Q: What is the target?

A: It is a helix-turn-helix protein from Providencia, or possibly one domain of it.

Q: Here is the target's sequence: MNSVGLVSTLIGFKIKILRREAGYTAVEFAQLIGCKSVQQLYRYERGINKIDIDTLASALKVLHVDVKKFFDEMMSEIQQS

And here is the starting design, a 69-residue minibinder: SIAERVAELFALVREAREIVVRILDNLIRNGRVSEEQRRRNEAAWDIFNDFIVEYIEAMEEDRRERAAQ

Folding the sequences together gives this model.
């Protein structure tokens, strides 16, 4: 059974959008953030696998994303009526 | 009231989120975090996941009540 929660799924989706906006291919990004394979990255982005804190930190660092802003934007999207 | 419930859930989710944000920010800046911080992050993550669904449901109920008024 997949133990991925809603928050992890939303994080993966937002990372995918930000990666594509930054112009990274999945292969490039997977290598930069230390994924064992591009398939591991795809599973994170699709919310199939829970992303661990170390990989998440690497992703946000590579994307030059302010951590607080990342989470604030995610919560704002949830709160939209 | 549902509005009070939304505020309570928002505060719980916000507090858990702030812990997660702080520990992630420390990890990015310092390259590592202590085992205590990892456990604290895991606990905060559990709270975040456990209450986020309830928060969304409460927000939707609040919107329906306000639209009906």
């Amino acid at each position: 059974m997949n133990s991925v929660g809603l928050v992890s799924t939303l994080i993966g989706f937002k990372i995918k959008i930000l990666r594509r906006e930054a112009g990274y291919t999945a292969v490039e990004f997977a290598q930069l953030i230390g994924c064992k394979s591009v398939q591991q990255l795809y599973r994170y982005e699709r919310g199939i696998n829970k992303i661990d804190i170390d990989t998440l930190a690497s992703a946000l660092k590579v994307l030059h994303v302010d951590v607080k802003k990342f989470f604030d934007e995610m919560m704002s999207e949830i709160q939209q009526s | 009231s549902i509005a009070e419930r939304v505020a309570e859930l928002f505060a719980l989710v916000r507090e858990a989120r702030e812990i997660v944000v702080r520990i992630l920010d420390n990890l990015i800046r310092n390259g590592r975090v202590s085992e205590e911080q990892r456990r604290r992050n895991e606990a905060a993550w559990d709270i975040f996941n456990d209450f986020i669904v309830e928060y969304i449901e409460a927000m939707e109920e609040d919107r329906r009540e306000r639209a009906a008024q």

Where do they meet?

A: Two binder helices lie across a mostly helical, hydrophobic site that includes the target's Val7, Ile11, Ile53, Leu56, Phe71 and Met75, with the charged Lys50, Asp54 and Asp72 alongside. Binding has not been measured, and all the structures and effects here come from a model that predicts structure.

Q: The first round changes the binder's phenylalanine 48 to threonine, in helix 2. What happens?

A: The predicted effect is strongly negative. Phe48 rests against the target's Val7, Phe71, Met74 and Met75, and with threonine the binder cannot be placed reliably. A small, polar side chain probably leaves that greasy patch unfilled. The starting design stays.

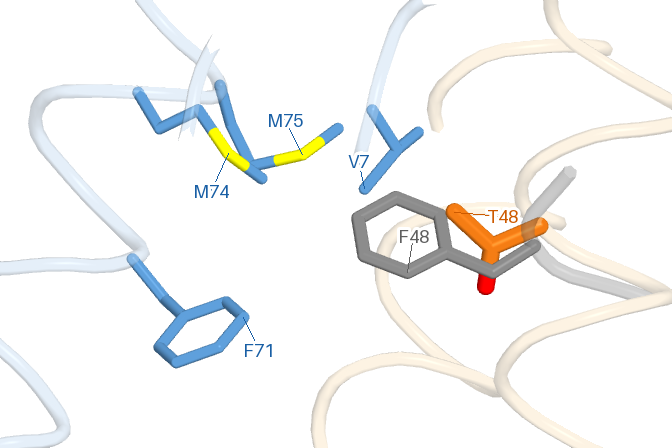
Phenylalanine 48 to threonine, with the old side chain gray, the new one orange, and target Val7, Phe71, Met74 and Met75 blue. Throughout, dashed lines are the polar contacts of just the one model drawn; only those that persist from model to model count as bonds in the text.

Q: And tryptophan 45 to phenylalanine, on the same helix?

A: This has a large positive predicted effect and gives the best design so far. Trp45 touches the target's Val7, Ile11, Lys50 and Phe71 and hydrogen-bonds to Ser8, whereas Phe45 sits against Ile11, Ile53 and Leu56. The binder's Glu42 gains a hydrogen bond to the backbone of target Ile53, and its Asp46 a salt bridge to target Lys50. The smaller ring may let helix 2 settle better, despite some lost helix 1 contacts.

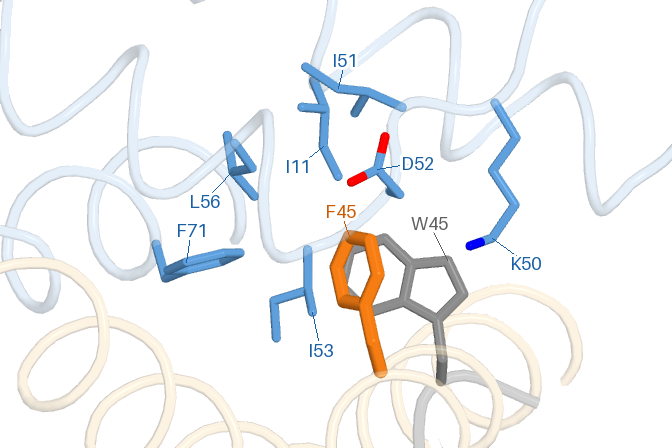
Tryptophan 45 to phenylalanine, with target Ile11, Lys50, Ile53 and Leu56.

Q: With Phe45 carried forward, what about glutamate 42 to histidine, a turn away?

A: The predicted effect is neutral, so Glu42 stays. Histidine gives up the salt bridge to target Lys50 and the backbone bond to Ile53, but leans on Ile53 and hydrogen-bonds to Asp54, apparently an even trade.

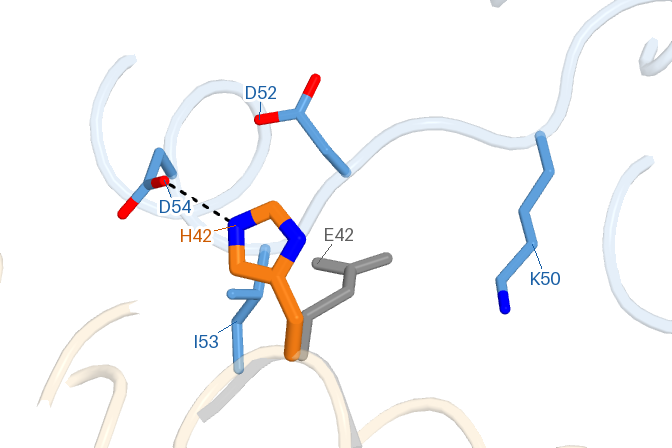
Glutamate 42 to histidine, beside target Lys50, Asp52, Ile53 and Asp54.

Q: Next door, how does asparagine 41 to histidine fare?

A: Its predicted effect is negative. Asn41 only grazes target Ile53, while histidine meets it fully. Among other shifts, though, the binder's Ile23 loses Ile53 and its Arg17 loses a salt bridge to target Asp72, so the added bulk may disturb helix 1.

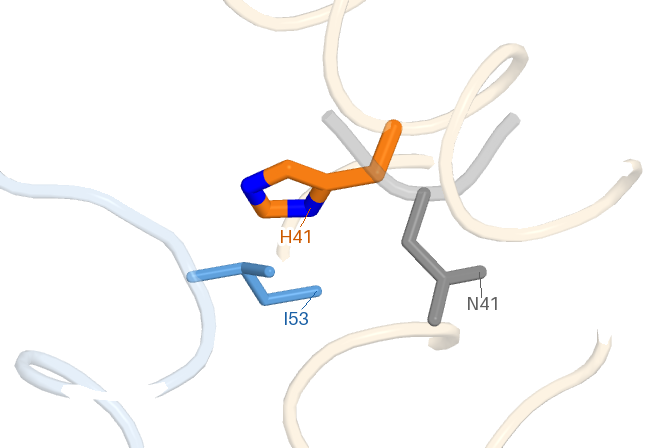
Asparagine 41 to histidine, next to target Ile53.

Q: What comes of leucine 24 to tryptophan in helix 1, together with isoleucine 52 to alanine in helix 2?

A: The pair is strongly negative in the prediction, leaving no dependable binding arrangement. Leu24 nestles among the target's Ile53, Leu56, Ala57, Val67 and Phe71, and Ile52 covers its Val7, Met75 and Ile78. Tryptophan could crowd one patch and alanine underfill the other, but their shares cannot be separated.

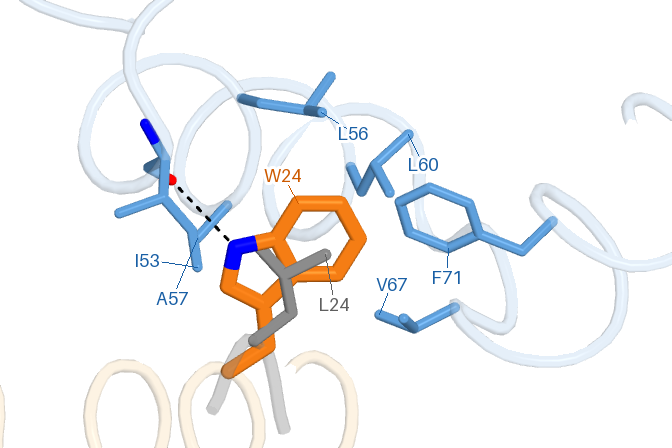
Leucine 24 to tryptophan, among target Ile53, Leu56, Val67 and Phe71.

Q: And leucine 24 to phenylalanine alone?

A: The predicted effect is negative. The ring keeps leucine's partners and adds target Leu60, but the binder's Glu42 loses target Lys50 and Asp52, and its Phe45 loses target Ile11. A bigger group here may push helix 2 out of position.

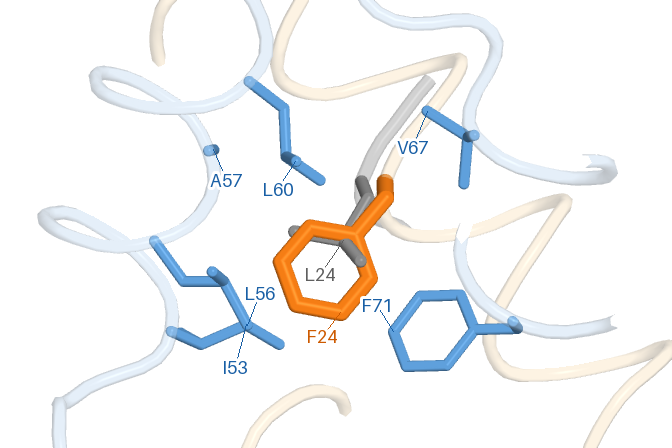
Leucine 24 to phenylalanine, with target Ile53, Leu56, Leu60 and Phe71.

Q: What about leucine 24 to isoleucine?

A: The prediction is essentially unchanged, and Leu24 remains. Isoleucine reaches the same target residues, as suits a side chain of equal size and similar greasiness.

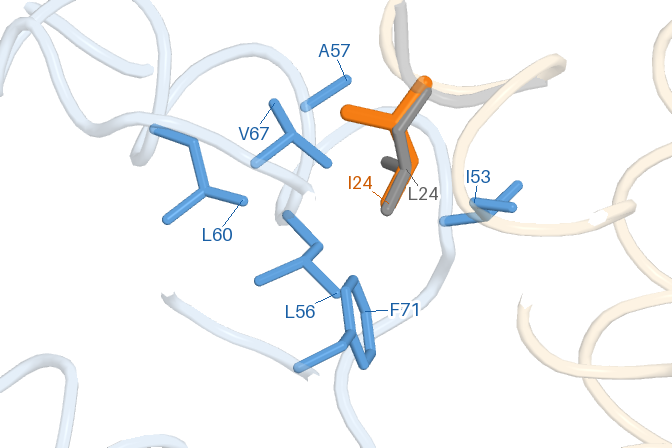
Leucine 24 to isoleucine, amid target Ile53, Leu56, Ala57 and Val67.

Q: Does the binder's valine 53 to glutamine, in helix 2, make a difference?

A: The predicted effect is neutral, and valine stays. It touches target Ser3, while glutamine skims Gly5, Leu6 and Val7. Contact near this end of the target chain seems to count for little.

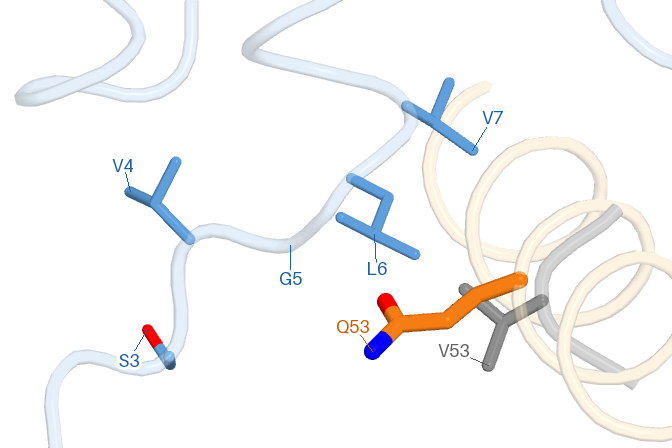
Valine 53 to glutamine, near target Ser3, Gly5, Leu6 and Val7.

Q: How does phenylalanine 45 to methionine turn out?

A: This replacement has a negative predicted effect. Methionine only brushes the target's Ile11, Ile53 and Leu56, which the ring engages properly, and contacts gained elsewhere do not compensate. A slim, flexible chain probably fills this spot less well.

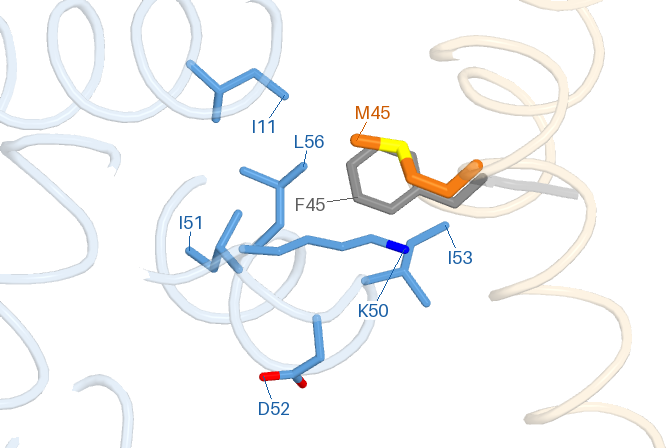
Phenylalanine 45 to methionine, facing target Ile11, Ile53 and Leu56.

Q: And phenylalanine 10 to methionine, in helix 1?

A: There is no appreciable predicted effect, so Phe10 is retained. The ring lies against target Gln79, and methionine makes only glancing contact with Met75 and Gln79, which suggests that this ring carries little of the interface.

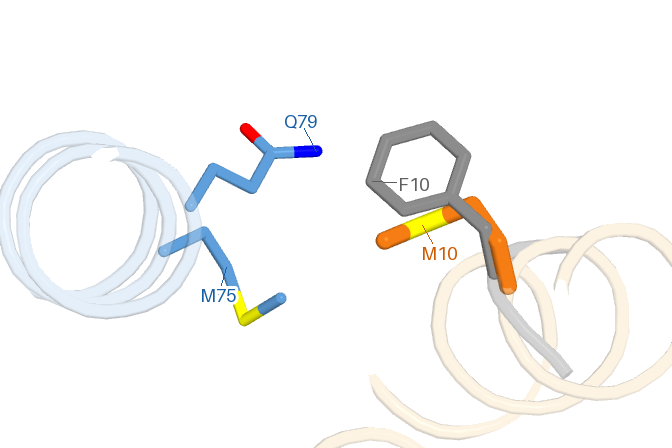
Phenylalanine 10 to methionine, by target Met75 and Gln79.

Q: What does glutamate 57 to asparagine do, in helix 2?

A: It is neutral in the prediction and is not kept. Neither side chain stays in touch with the target, so removing the charge presumably costs nothing there.

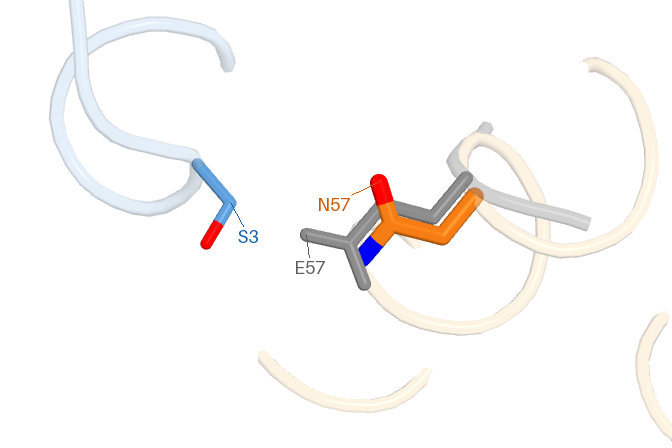
Glutamate 57 to asparagine, shown with target Ser3.

Q: What if leucine 24 to methionine comes with phenylalanine 45 to glutamine?

A: Together they have a large negative predicted effect. Met24 keeps leucine's partners, but Gln45 leaves the target's Ile11, Ile53 and Leu56 for faint contact with Lys50 and Ile51, and the binder's Glu42 loses its bond to the target backbone. A polar amide replacing the ring is the likelier cause, though neither replacement is tested alone.

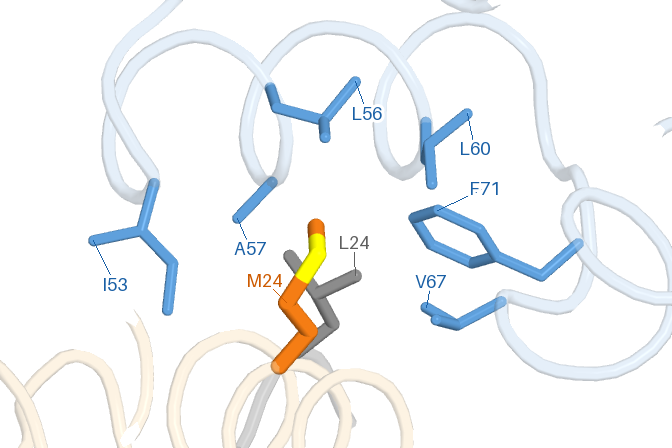
Leucine 24 to methionine, among target Ile53, Leu56, Val67 and Phe71.

Q: How about isoleucine 52 to asparagine?

A: The predicted effect is neutral, and Ile52 stays. Asparagine keeps target Met75 but drops Val7 and Ile78, while the binder's Phe48 picks up Met75. Neighbors may make up for the lost hydrophobic surface.

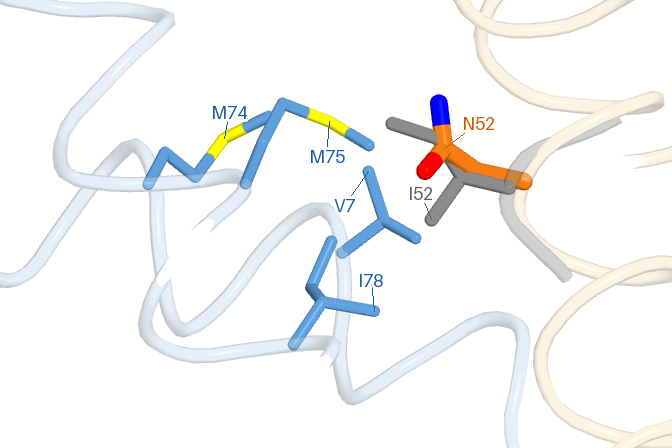
Isoleucine 52 to asparagine, with target Val7, Met75 and Ile78.

Q: Another round pairs aspartate 25 to proline, in helix 1, with isoleucine 56 to valine, in helix 2. What follows?

A: A negative effect is predicted. Pro25 loses aspartate's contact with target Val67, and Val56 holds target Leu6 but no longer reaches Ile78. Proline also lacks the backbone hydrogen that a helix uses for bonding, so it may strain helix 1, but either replacement could be responsible.

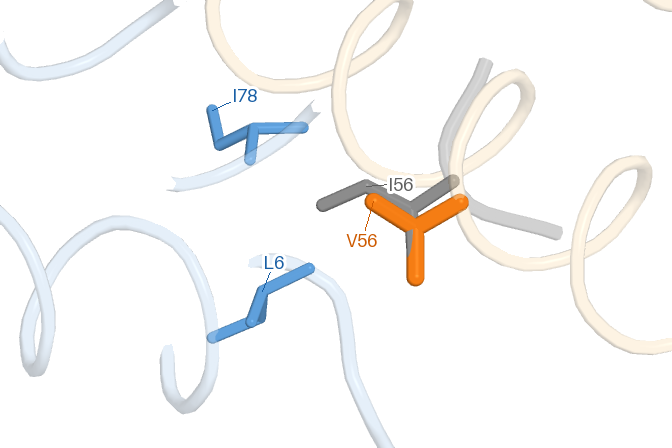
Isoleucine 56 to valine, near target Leu6 and Ile78.

Q: And arginine 17 to glutamine, in helix 1, with asparagine 49 to valine, in helix 2?

A: The predicted effect is positive, and both join Phe45 in the best design so far. Gln17 still lies against target Phe71 and swaps the salt bridge with Asp72 for a hydrogen bond. Val49 keeps target Val7 and adds Lys50. A nonpolar group plausibly suits that valine and the lysine's hydrocarbon stem, but the credit belongs to the pair.

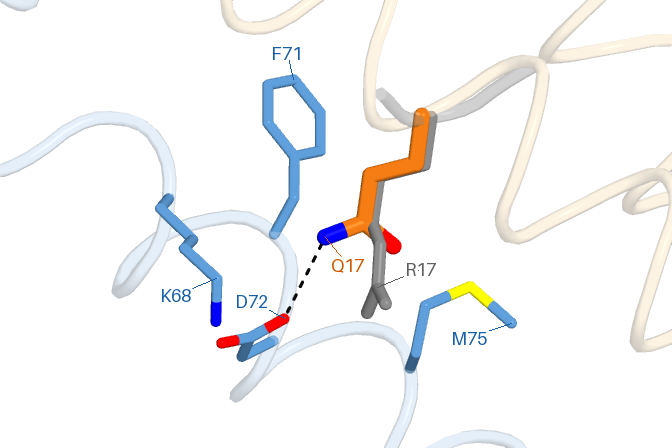
Arginine 17 to glutamine, beside target Lys68, Phe71, Asp72 and Met75.

Q: From that design, what does glutamate 42 to glutamine do?

A: The prediction hardly moves, so glutamate stays. Glutamine loses the salt bridge to target Lys50 but keeps the Asp52 contact and the bond to the Ile53 backbone. The charge appears dispensable.

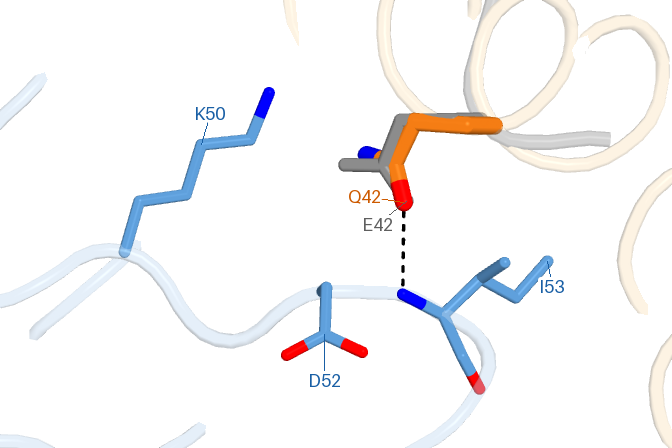
Glutamate 42 to glutamine, with target Lys50, Asp52 and Ile53.

Q: What about aspartate 46 to glutamine plus isoleucine 52 to glutamine, both in helix 2?

A: Their joint predicted effect is neutral, and neither is adopted. The Asp46 salt bridge to target Lys50 fades to a light touch, while Gln52 keeps target Val7 and trades Met75 for Ile78. Neither that bridge nor a fully nonpolar residue 52 looks essential.

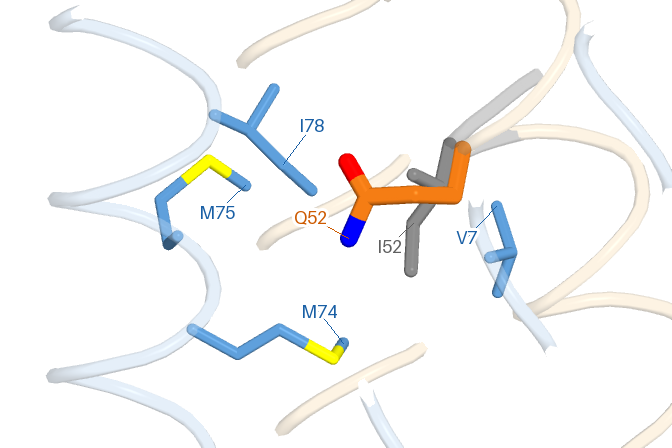
Isoleucine 52 to glutamine, near target Val7, Met75 and Ile78.

Q: And arginine 38 to asparagine with glutamate 42 to phenylalanine, on that helix too?

A: The predicted effect is again neutral, and the best design so far stands. Asn38 hydrogen-bonds to target Asp54 in place of arginine's salt bridge. Phe42 loses glutamate's polar links but spreads over the target's Asp52, Ile53 and Asp54, which may offset the loss.

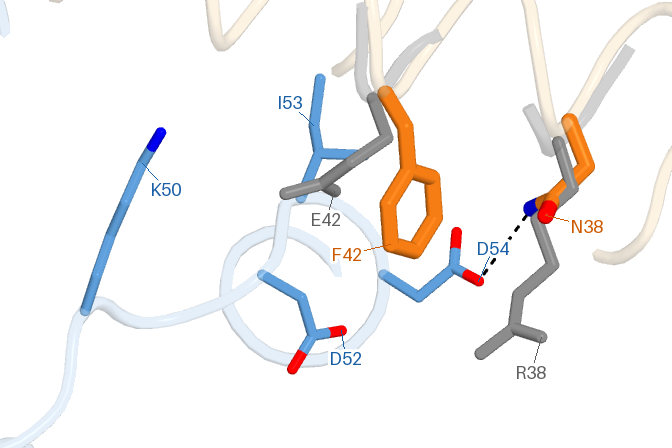
Glutamate 42 to phenylalanine and arginine 38 to asparagine, with target Lys50, Asp52, Ile53 and Asp54.

Q: How does leucine 24 to tyrosine fare?

A: Its predicted effect is negative. Tyrosine meets the same target residues as leucine, and only the contact between binder Val49 and target Lys50 disappears, so the contacts explain little. The ring's bulk or a poorly accommodated hydroxyl may be the cost.

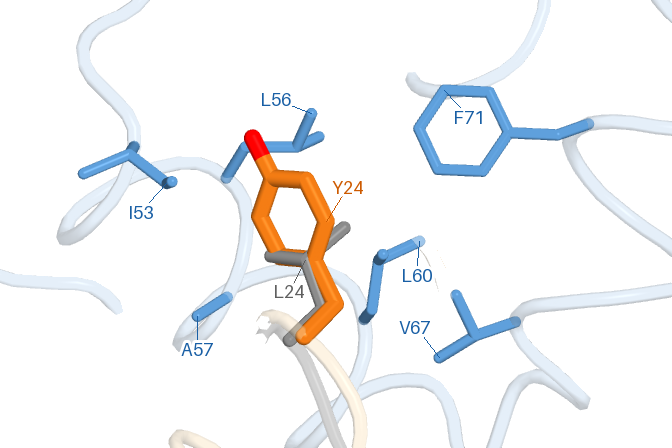
Leucine 24 to tyrosine, amid target Ile53, Leu56, Val67 and Phe71.

Q: Which design is best overall?

A: It combines tryptophan 45 to phenylalanine, arginine 17 to glutamine and asparagine 49 to valine. The predicted effect relative to the start is strongly positive, and the interface is modelled with confidence.

Its sequence is: SIAERVAELFALVREAQEIVVRILDNLIRNGRVSEEQRRRNEAAFDIFVDFIVEYIEAMEEDRRERAAQ

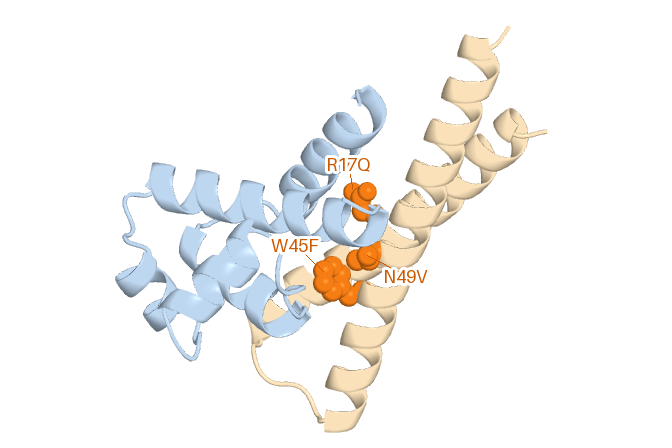
The whole final complex, with the target pale blue, the binder pale orange and the side chains that differ from the start as orange spheres.

Q: So what does this target want from a binder?

A: The predictions favor well-fitted hydrophobic side chains at binder positions 24, 45 and 48. That means leucine or isoleucine at 24, among the target's Ile53, Leu56 and Val67; phenylalanine at 45, against its Ile11, Ile53 and Leu56; and phenylalanine at 48, against its Phe71. They also favor the binder's Gln17 and Val49 as a pair. Binder positions 10, 38, 42, 46, 52, 53 and 57 accept other chemistry, and the salt bridges tested appear replaceable.

They argue against aromatic rings at 24, tryptophan or methionine at 45, threonine at 48 and histidine at 41. Glutamine at 45 and proline at 25 are suspect too, though each appears only alongside another replacement.